Scientist: The target is a methylated-DNA-[protein]-cysteine S-methyltransferase DNA binding domain-containing protein from unclassified Hyphomicrobiales.

Target sequence: MSDKKSWIEKLKSARPHEVTKAPMPIGGAKKGDRLLIPSPQILEDEIRAIPEGQSRDIEQLRATLAAKFGAVATCPIATGIQLRAVAEAAYESLGAGATLQDIAPFWRVLDGSEPITRKLSCGPEFITRRRAFEGVETIDPVIDEEAARRERYNSKSLWA

Starting minibinder: MSEEVIKEFFEELRQSKDEAARDFADFIAQLIKFLDLDEDDGAEDFEEMLEQFKEVFSGPSEIARILKEFLER

A model of the two together, with the target as the first chain:
Amino acid sequence: MSDKKSWIEKLKSARPHEVTKAPMPIGGAKKGDRLLIPSPQILEDEIRAIPEGQSRDIEQLRATLAAKFGAVATCPIATGIQLRAVAEAAYESLGAGATLQDIAPFWRVLDGSEPITRKLSCGPEFITRRRAFEGVETIDPVIDEEAARRERYNSKSLWA
Amino acid sequence: MSEEVIKEFFEELRQSKDEAARDFADFIAQLIKFLDLDEDDGAEDFEEMLEQFKEVFSGPSEIARILKEFLER
Repeated sequence: MSDKKSWIEKLKSARPHEVTKAPMPIGGAKKGDRLLIPSPQILEDEIRAIPEGQSRDIEQLRATLAAKFGAVATCPIATGIQLRAVAEAAYESLGAGATLQDIAPFWRVLDGSEPITRKLSCGPEFITRRRAFEGVETIDPVIDEEAARRERYNSKSLWA
Repeated sequence: MSEEVIKEFFEELRQSKDEAARDFADFIAQLIKFLDLDEDDGAEDFEEMLEQFKEVFSGPSEIARILKEFLER
């Protein structure tokens, strides 16, 4: 057996989310703003809430989490890393006998074009097949418009 | 990315005349702690983190230059 932790084990041992002070401008936050460092669990919870036939992009996911946890922004770097962990653990569970209905539906967030999808064990074809099956290509879910508007504004000032 | 390359990356950021590059080094160190990156996966996970930052920092900056330099090694 490998000495490396499995993705499922990594998720189980992951640190809980934190709201911290942004040490630099990032993700739409300015230095000193409240910045959410997401755990894989809160990402997984949001992903599981996306109904079949709908999708969220990563920026929408970050905006929803920031609003939910009282932060100005969600760290985009931690989000990407944790999102990979969620996707890998879900695919690992599938290979261990879980059903598609049991795992986090990460194909509703990832469309196969993202840098992290190039590293996923499932490969991009798994994602595009699941999205095609669900009709998830151009349908954007209705979300809190005020939160989405704030995230778009904050993202445009990523480097301010 | 080897442990030696990672050390060089932090050294270049921390020795930069650009305060933003020095703050970035501190932030990466903070993220490593928060994300509890495994030593066995450290180099791969670190490289993944830098790839994500590269996507975030698309404009010209000292940080973008250093990221490109170390990711292309």

Colleague: All the structures and binding outcomes here are computed, not measured.

Scientist: In the binder, take histidine in place of Phe24, leucine in place of Phe27 and proline in place of Glu48. Phe24 touches the target's Met24, Phe27 its Pro23-to-Ile26 loop, Leu35 and Cys75, and Glu48 its Lys119. Does predicted affinity go up or down?

Colleague: Far down, with no reliable placement on the target. Losing hydrophobic ring contacts or putting proline in a helix could each explain it.

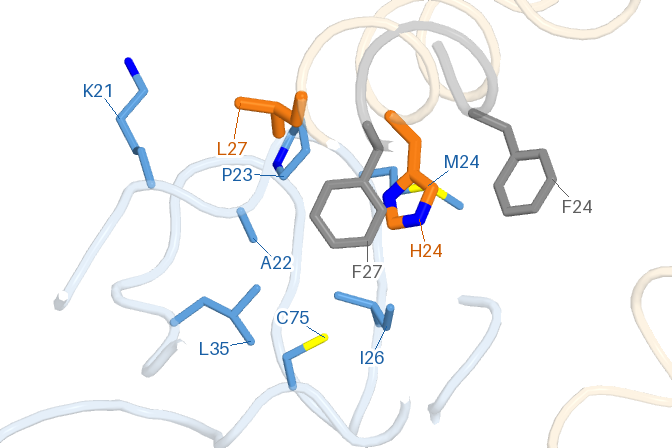
Leucine in place of Phe27 and histidine in place of Phe24, overlaid on the earlier pose near target Met24, Ile26 and Cys75, with old side chains gray, new ones orange and target residues blue. These views use one predicted model apiece and draw its polar contacts as dashes; a bond that most other predictions lack is treated as absent in the text.

Scientist: How is predicted binding affected by aspartate in place of Glu48 and tyrosine in place of Phe53, which rests on the target's Ile77?

Colleague: It isn't, really. The binder shifts, Asp48 pairs with the target's Lys119 and Tyr53 meets its Pro76. New salt bridges may offset hydrophobic contacts lost elsewhere.

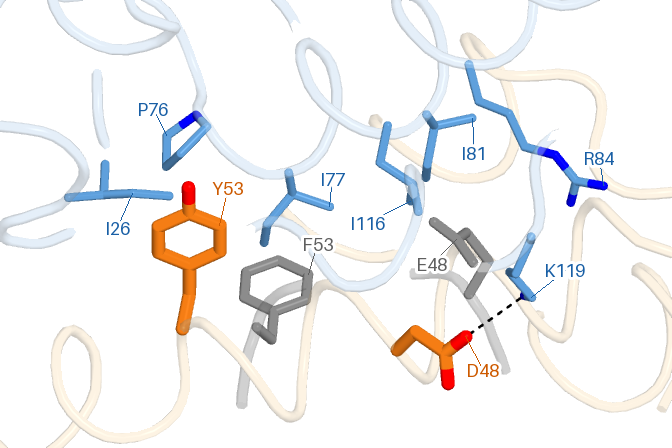
Tyrosine in place of Phe53 and aspartate in place of Glu48, with target Pro76, Ile77 and Lys119.

Scientist: My budget only covers improvements. Does glutamate in place of Asp40, valine in place of Glu48 and methionine in place of Phe57 qualify? Asp40 has no lasting contact; Phe57 touches the target's Met24 and Trp159.

Colleague: It doesn't; predicted binding is flat. Val48 lies against the target's Pro115, Ile116 and Lys119, while Glu40 grazes its Lys4 and Met57 its Met24. Other binder residues reach Met24, perhaps compensating.

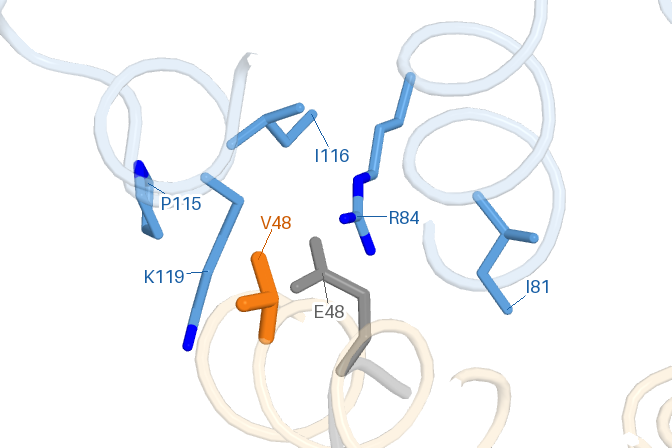
Valine in place of Glu48, with target Pro115, Ile116 and Lys119.

Scientist: Should I expect a boost from tyrosine in place of Leu31 and asparagine in place of Phe34? Leu31 covers the target's Cys75 and Ile77, Phe34 its Glu18 and Ile37.

Colleague: No, expect a decline, with no dependable pose. Both mutations bring polar groups to largely hydrophobic contacts, so either could be responsible.

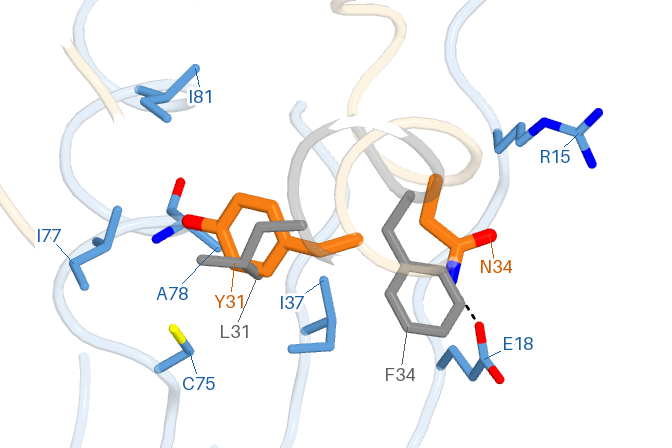
Asparagine in place of Phe34 and tyrosine in place of Leu31, with target Ile37, Cys75 and Ile77.

Scientist: Tell me what glutamate in place of Asp23 and glycine in place of Asp36 do to affinity. Asp23 forms a salt bridge with the target's Lys31, and Asp36 touches its Arg15.

Colleague: They raise it, in the prediction, making this the current lead. Glu23 keeps the bridge, Gly36 loses its contact, and the shifted binder pairs Asp45 with the target's Arg84. Longer reach or a more flexible loop might help.

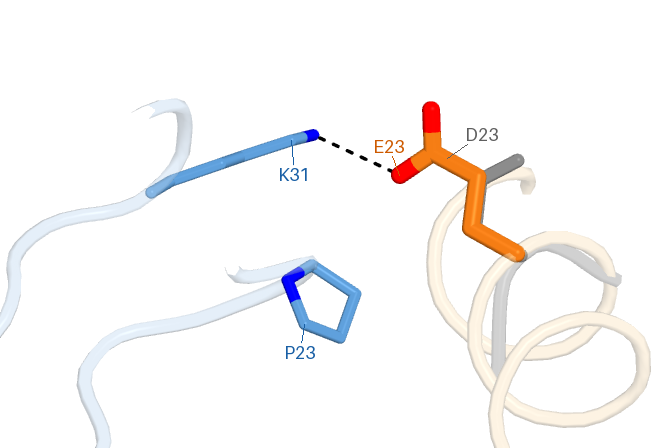
Glutamate in place of Asp23 near target Pro23 and Lys31, with the old binder overlaid on the new pose.

Scientist: What's your view on isoleucine in place of Phe27, arginine in place of Glu39 and tryptophan in place of Phe53? Phe27 now touches the target's Pro23, Leu35 and Ile37, Glu39 grazes its Lys5, and Phe53 meets its Met24, Ile26 and Ile77. Up or down?

Colleague: Sharply down, by prediction, and no convincing pose emerges. Ile27 may underfill its site or Trp53 overcrowd its own, but the effects can't be separated.

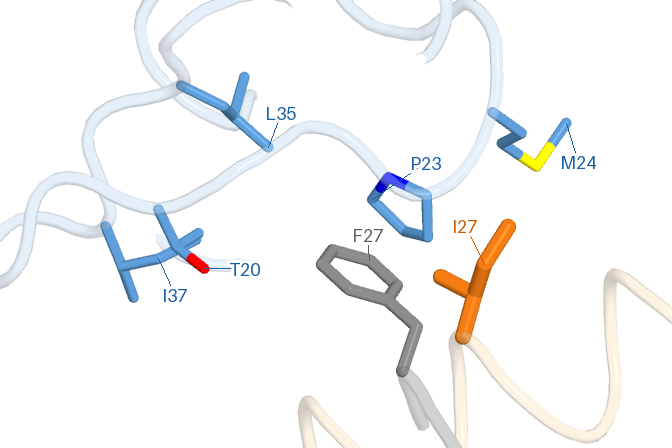
Isoleucine in place of Phe27, with target Pro23, Leu35 and Ile37.

Scientist: How does binding respond to threonine in place of Lys33, leucine in place of Phe34 and tryptophan in place of Leu35? On the target, Lys33 brushes Arg15, Phe34 spans Arg15 to Glu18, Ile37 and Pro38, and Leu35 meets Ala78, Ile81 and Gln82.

Colleague: Negatively, the model says. Thr33 still brushes Arg15, but Leu34 keeps only Ile37 and Trp35 loses Gln82. The smaller footprint may be the cause.

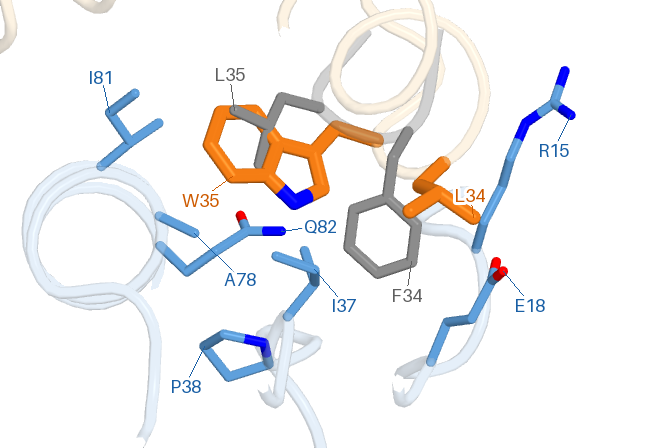
Leucine in place of Phe34 and tryptophan in place of Leu35, with target Ile37, Ala78 and Ile81.

Scientist: Is alanine in place of Phe53 worth my budget? That ring lies against the target's Met24, Ile26 and Ile77.

Colleague: It is; predicted binding rises greatly, and this becomes the current lead. Ala53 touches only Ile77, but the binder resettles and Phe27 gains the target's Ile26 and Cys75. Removing one ring probably lets the other seat better.

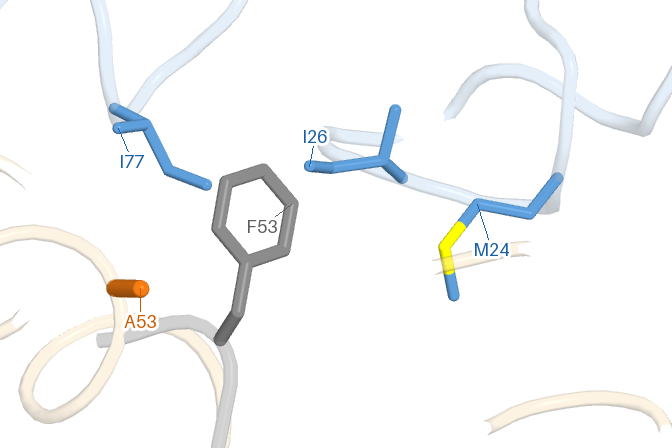
Alanine in place of Phe53, with target Met24, Ile26 and Ile77.

Scientist: Would you expect a gain from alanine in place of Glu19, arginine in place of Lys33 and arginine in place of Glu44? Glu19 skims the target's Lys31, Lys33 makes a backbone hydrogen bond to its Arg15, and Glu44 pairs with its Lys4.

Colleague: No, expect no change. Ala19 loses contact, Arg33 keeps the bond, and Arg44 sits near the target's Lys4 and Lys10. Those flexible lysines may simply bend away from the like charge.

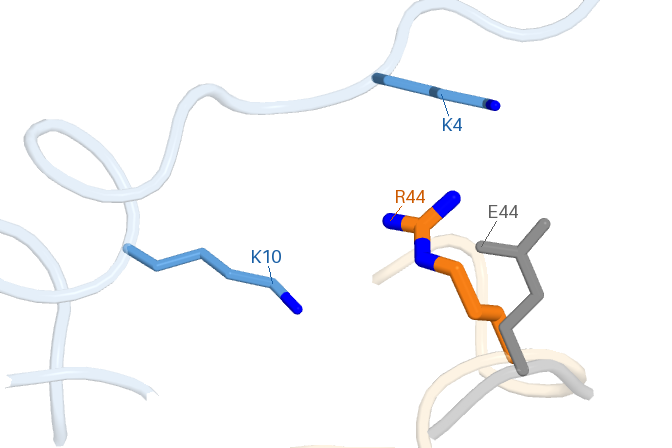
Arginine in place of Glu44, with target Lys4 and Lys10.

Scientist: What does asparagine in place of Asp41, which leans on the target's Lys4, do to affinity?

Colleague: It leaves predicted affinity about unchanged. Asn41 hardly reaches Lys4, suggesting this charge contributes little.

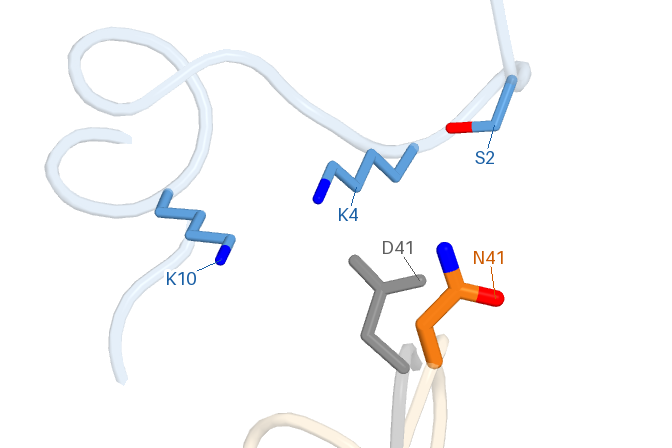
Asparagine in place of Asp41, with target Lys4 and Lys10.

Scientist: Which way does methionine in place of Val56 push affinity? The valine nestles against the target's Ile26 and Pro76.

Colleague: Steeply down, as modelled. Met56 keeps both and adds the target's Ile77, yet the binder's Phe57 loses Ile26. The longer side chain may crowd its neighbours.

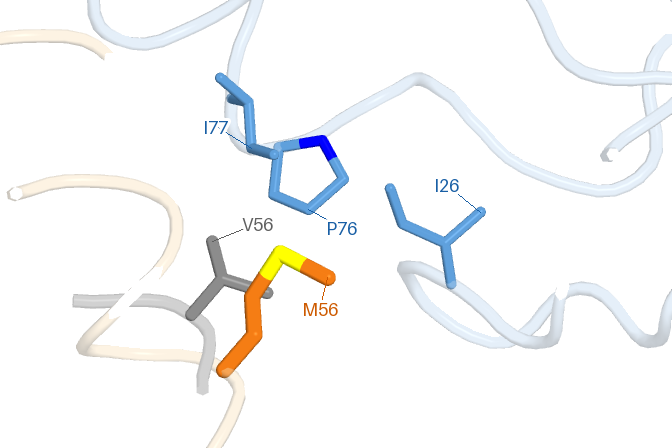
Methionine in place of Val56, with target Ile26, Pro76 and Ile77.

Scientist: How is binding affected by phenylalanine in place of Ala20, valine in place of Phe57 and serine in place of Pro60? On the target, Ala20 grazes Met24, Phe57 covers Met24 and Ile26, and Pro60 touches Tyr153.

Colleague: Very negatively, in the prediction. Phe20 settles on Met24, but Val57 and Ser60 both lose hold. The added ring apparently can't make up for the loop's lost packing.

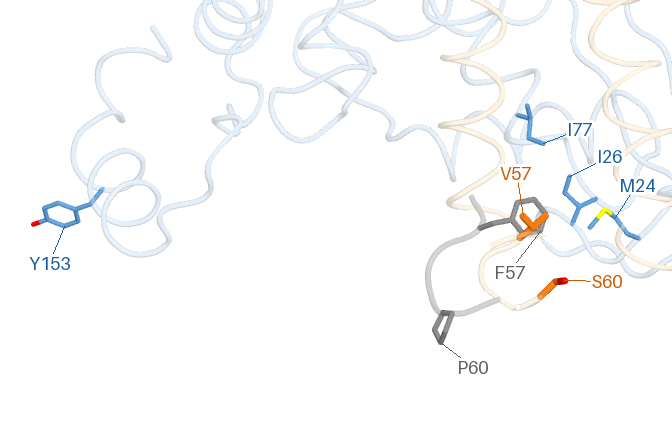
Valine in place of Phe57 and serine in place of Pro60, with target Met24, Ile26 and Tyr153.

Scientist: Met49 rests on the target's Ile81. Does serine in place of Met49 earn a spot in my budget?

Colleague: It doesn't; predicted binding falls a long way. Ser49 touches the target's Ile77 and Ile81, but the binder moves and loses links to its Lys4 and Arg15. A small polar residue probably fills this hydrophobic spot poorly.

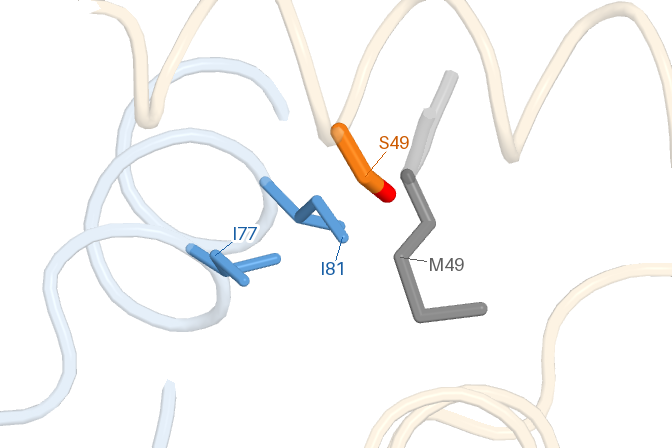
Serine in place of Met49, with target Ile77 and Ile81.

Scientist: Should I expect a boost from isoleucine in place of Phe34, asparagine in place of Gln52 and lysine in place of Ser58? On the target, Phe34 meets Glu18, Thr20 and Ile37, Gln52 meets Ile77 and Gly80, and Ser58 skims Tyr153.

Colleague: Yes, a boost is likely, so this is now the current lead. Ile34 and Asn52 keep those partners, and Lys58 has none. The binder's Gln30 gains a hydrogen bond to the target's Thr20, and its Leu35 reaches Ile37. Smaller side chains may allow a closer fit, though no single mutation can be credited.

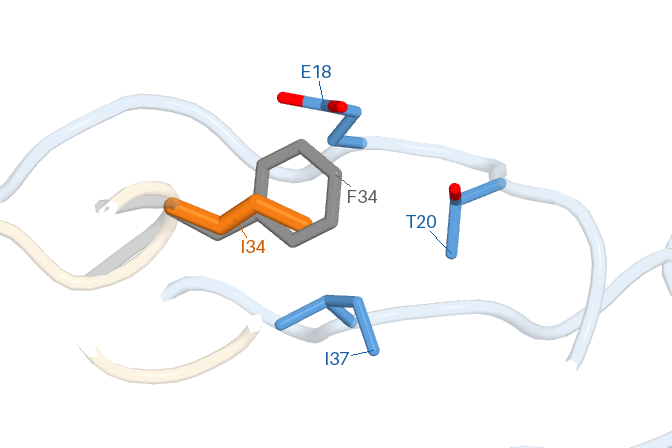
Isoleucine in place of Phe34, with target Glu18, Thr20 and Ile37.

Scientist: Tell me the effect of leucine in place of Phe24, which touches the target's Met24, with aspartate in place of Asn52, beside its Ile77 and Gly80.

Colleague: They lower predicted affinity. Both keep their contacts, and Asp52 even hydrogen-bonds to the backbone of the target's Ile81, though Phe57 loses its Ile26 contact. Partly burying a charge, or giving up the ring, could be the cost.

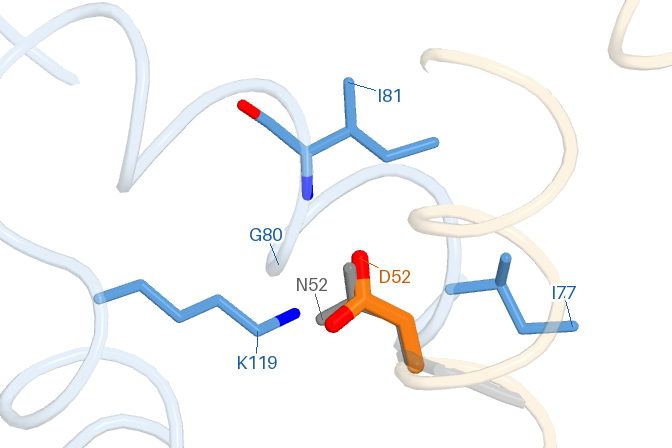
Aspartate in place of Asn52, with target Ile77, Gly80 and Ile81.

Scientist: Glu23 touches the target's Met24 and pairs with its Lys31. Does arginine in place of Glu23 send affinity up or down?

Colleague: Neither direction, the prediction suggests. Arg23 touches both despite the like charge, so that salt bridge seems dispensable.

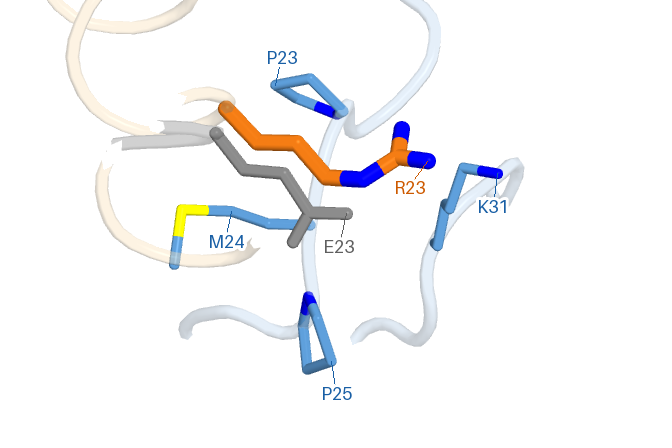
Arginine in place of Glu23, with target Met24 and Lys31.

Scientist: How does binding fare with tyrosine in place of Leu31 and tyrosine in place of Ala53? Both touch the target's Ile77, and Leu31 also its Ile37 and Cys75.

Colleague: Far worse, as computed, with no trustworthy pose. Crowding around Ile77 is plausible. Tyr53 is tolerated in an earlier variant and both Tyr31 variants decline, which casts suspicion on position 31 without isolating it.

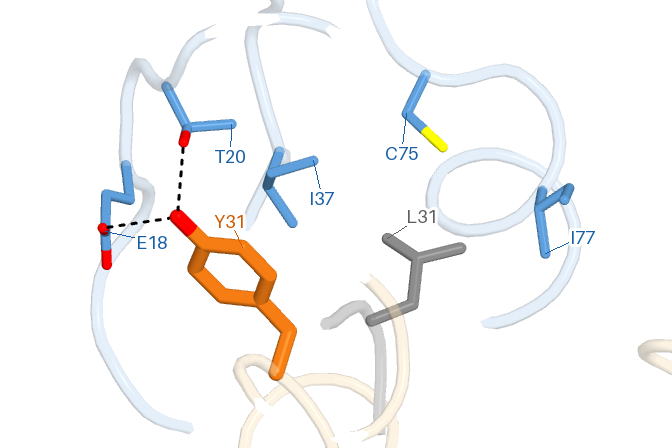
Tyrosine in place of Leu31, with target Ile37, Cys75 and Ile77.

Scientist: Does tyrosine in place of Phe57, which covers the target's Met24 and Ile26, qualify for my budget?

Colleague: It doesn't; predicted binding goes down. Tyr57 holds no stable contact, perhaps because its hydroxyl suits that greasy patch poorly.

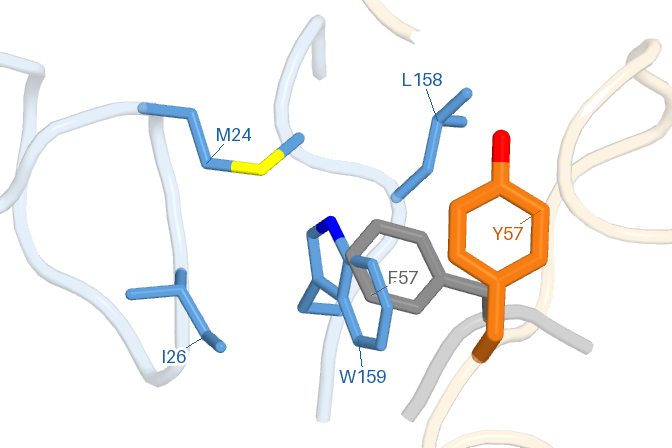
Tyrosine in place of Phe57, with target Met24 and Ile26.

Scientist: Which design comes out best?

Colleague: The current lead, carrying Glu23, Ile34, Gly36, Asn52, Ala53 and Lys58. It is predicted to bind far better than the start, with a confidently modelled interface.

Its sequence: MSEEVIKEFFEELRQSKDEAAREFADFIAQLIKILGLDEDDGAEDFEEMLENAKEVFKGPSEIARILKEFLER

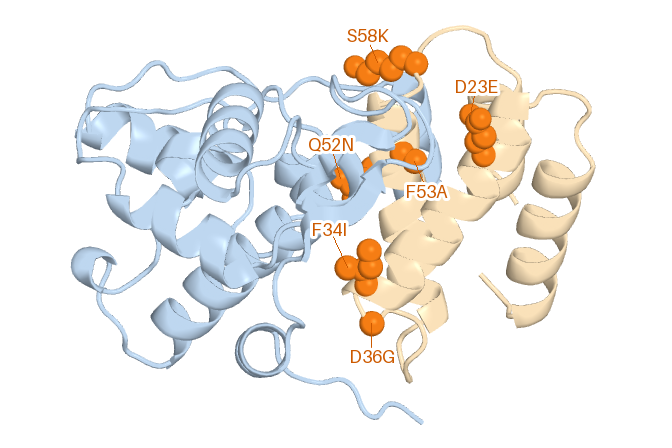
The final complex, with the target pale blue, the binder pale orange and side chains that differ from the start as orange spheres.

Scientist: So what does this target want?

Colleague: The predictions favor closely fitted hydrophobic side chains. The binder's Phe24, Phe27 and Phe57 gather around the target's Met24 and Ile26, Leu31, Ile34 and Leu35 cover its Ile37, and Met49 rests on its Ile81. Near the target's Pro76 and Ile77, they favor compact residues: alanine at binder position 53, valine at 56 and, less certainly, neutral asparagine at 52.

Binder charges at 23, 41, 44 and 48 appear negotiable. Avoid a small polar residue at 49, a longer chain at 56 and a hydroxyl on the ring at 57. Tyrosine at 31 and smaller residues at 24 or 27 also look risky, though each appears only alongside other mutations.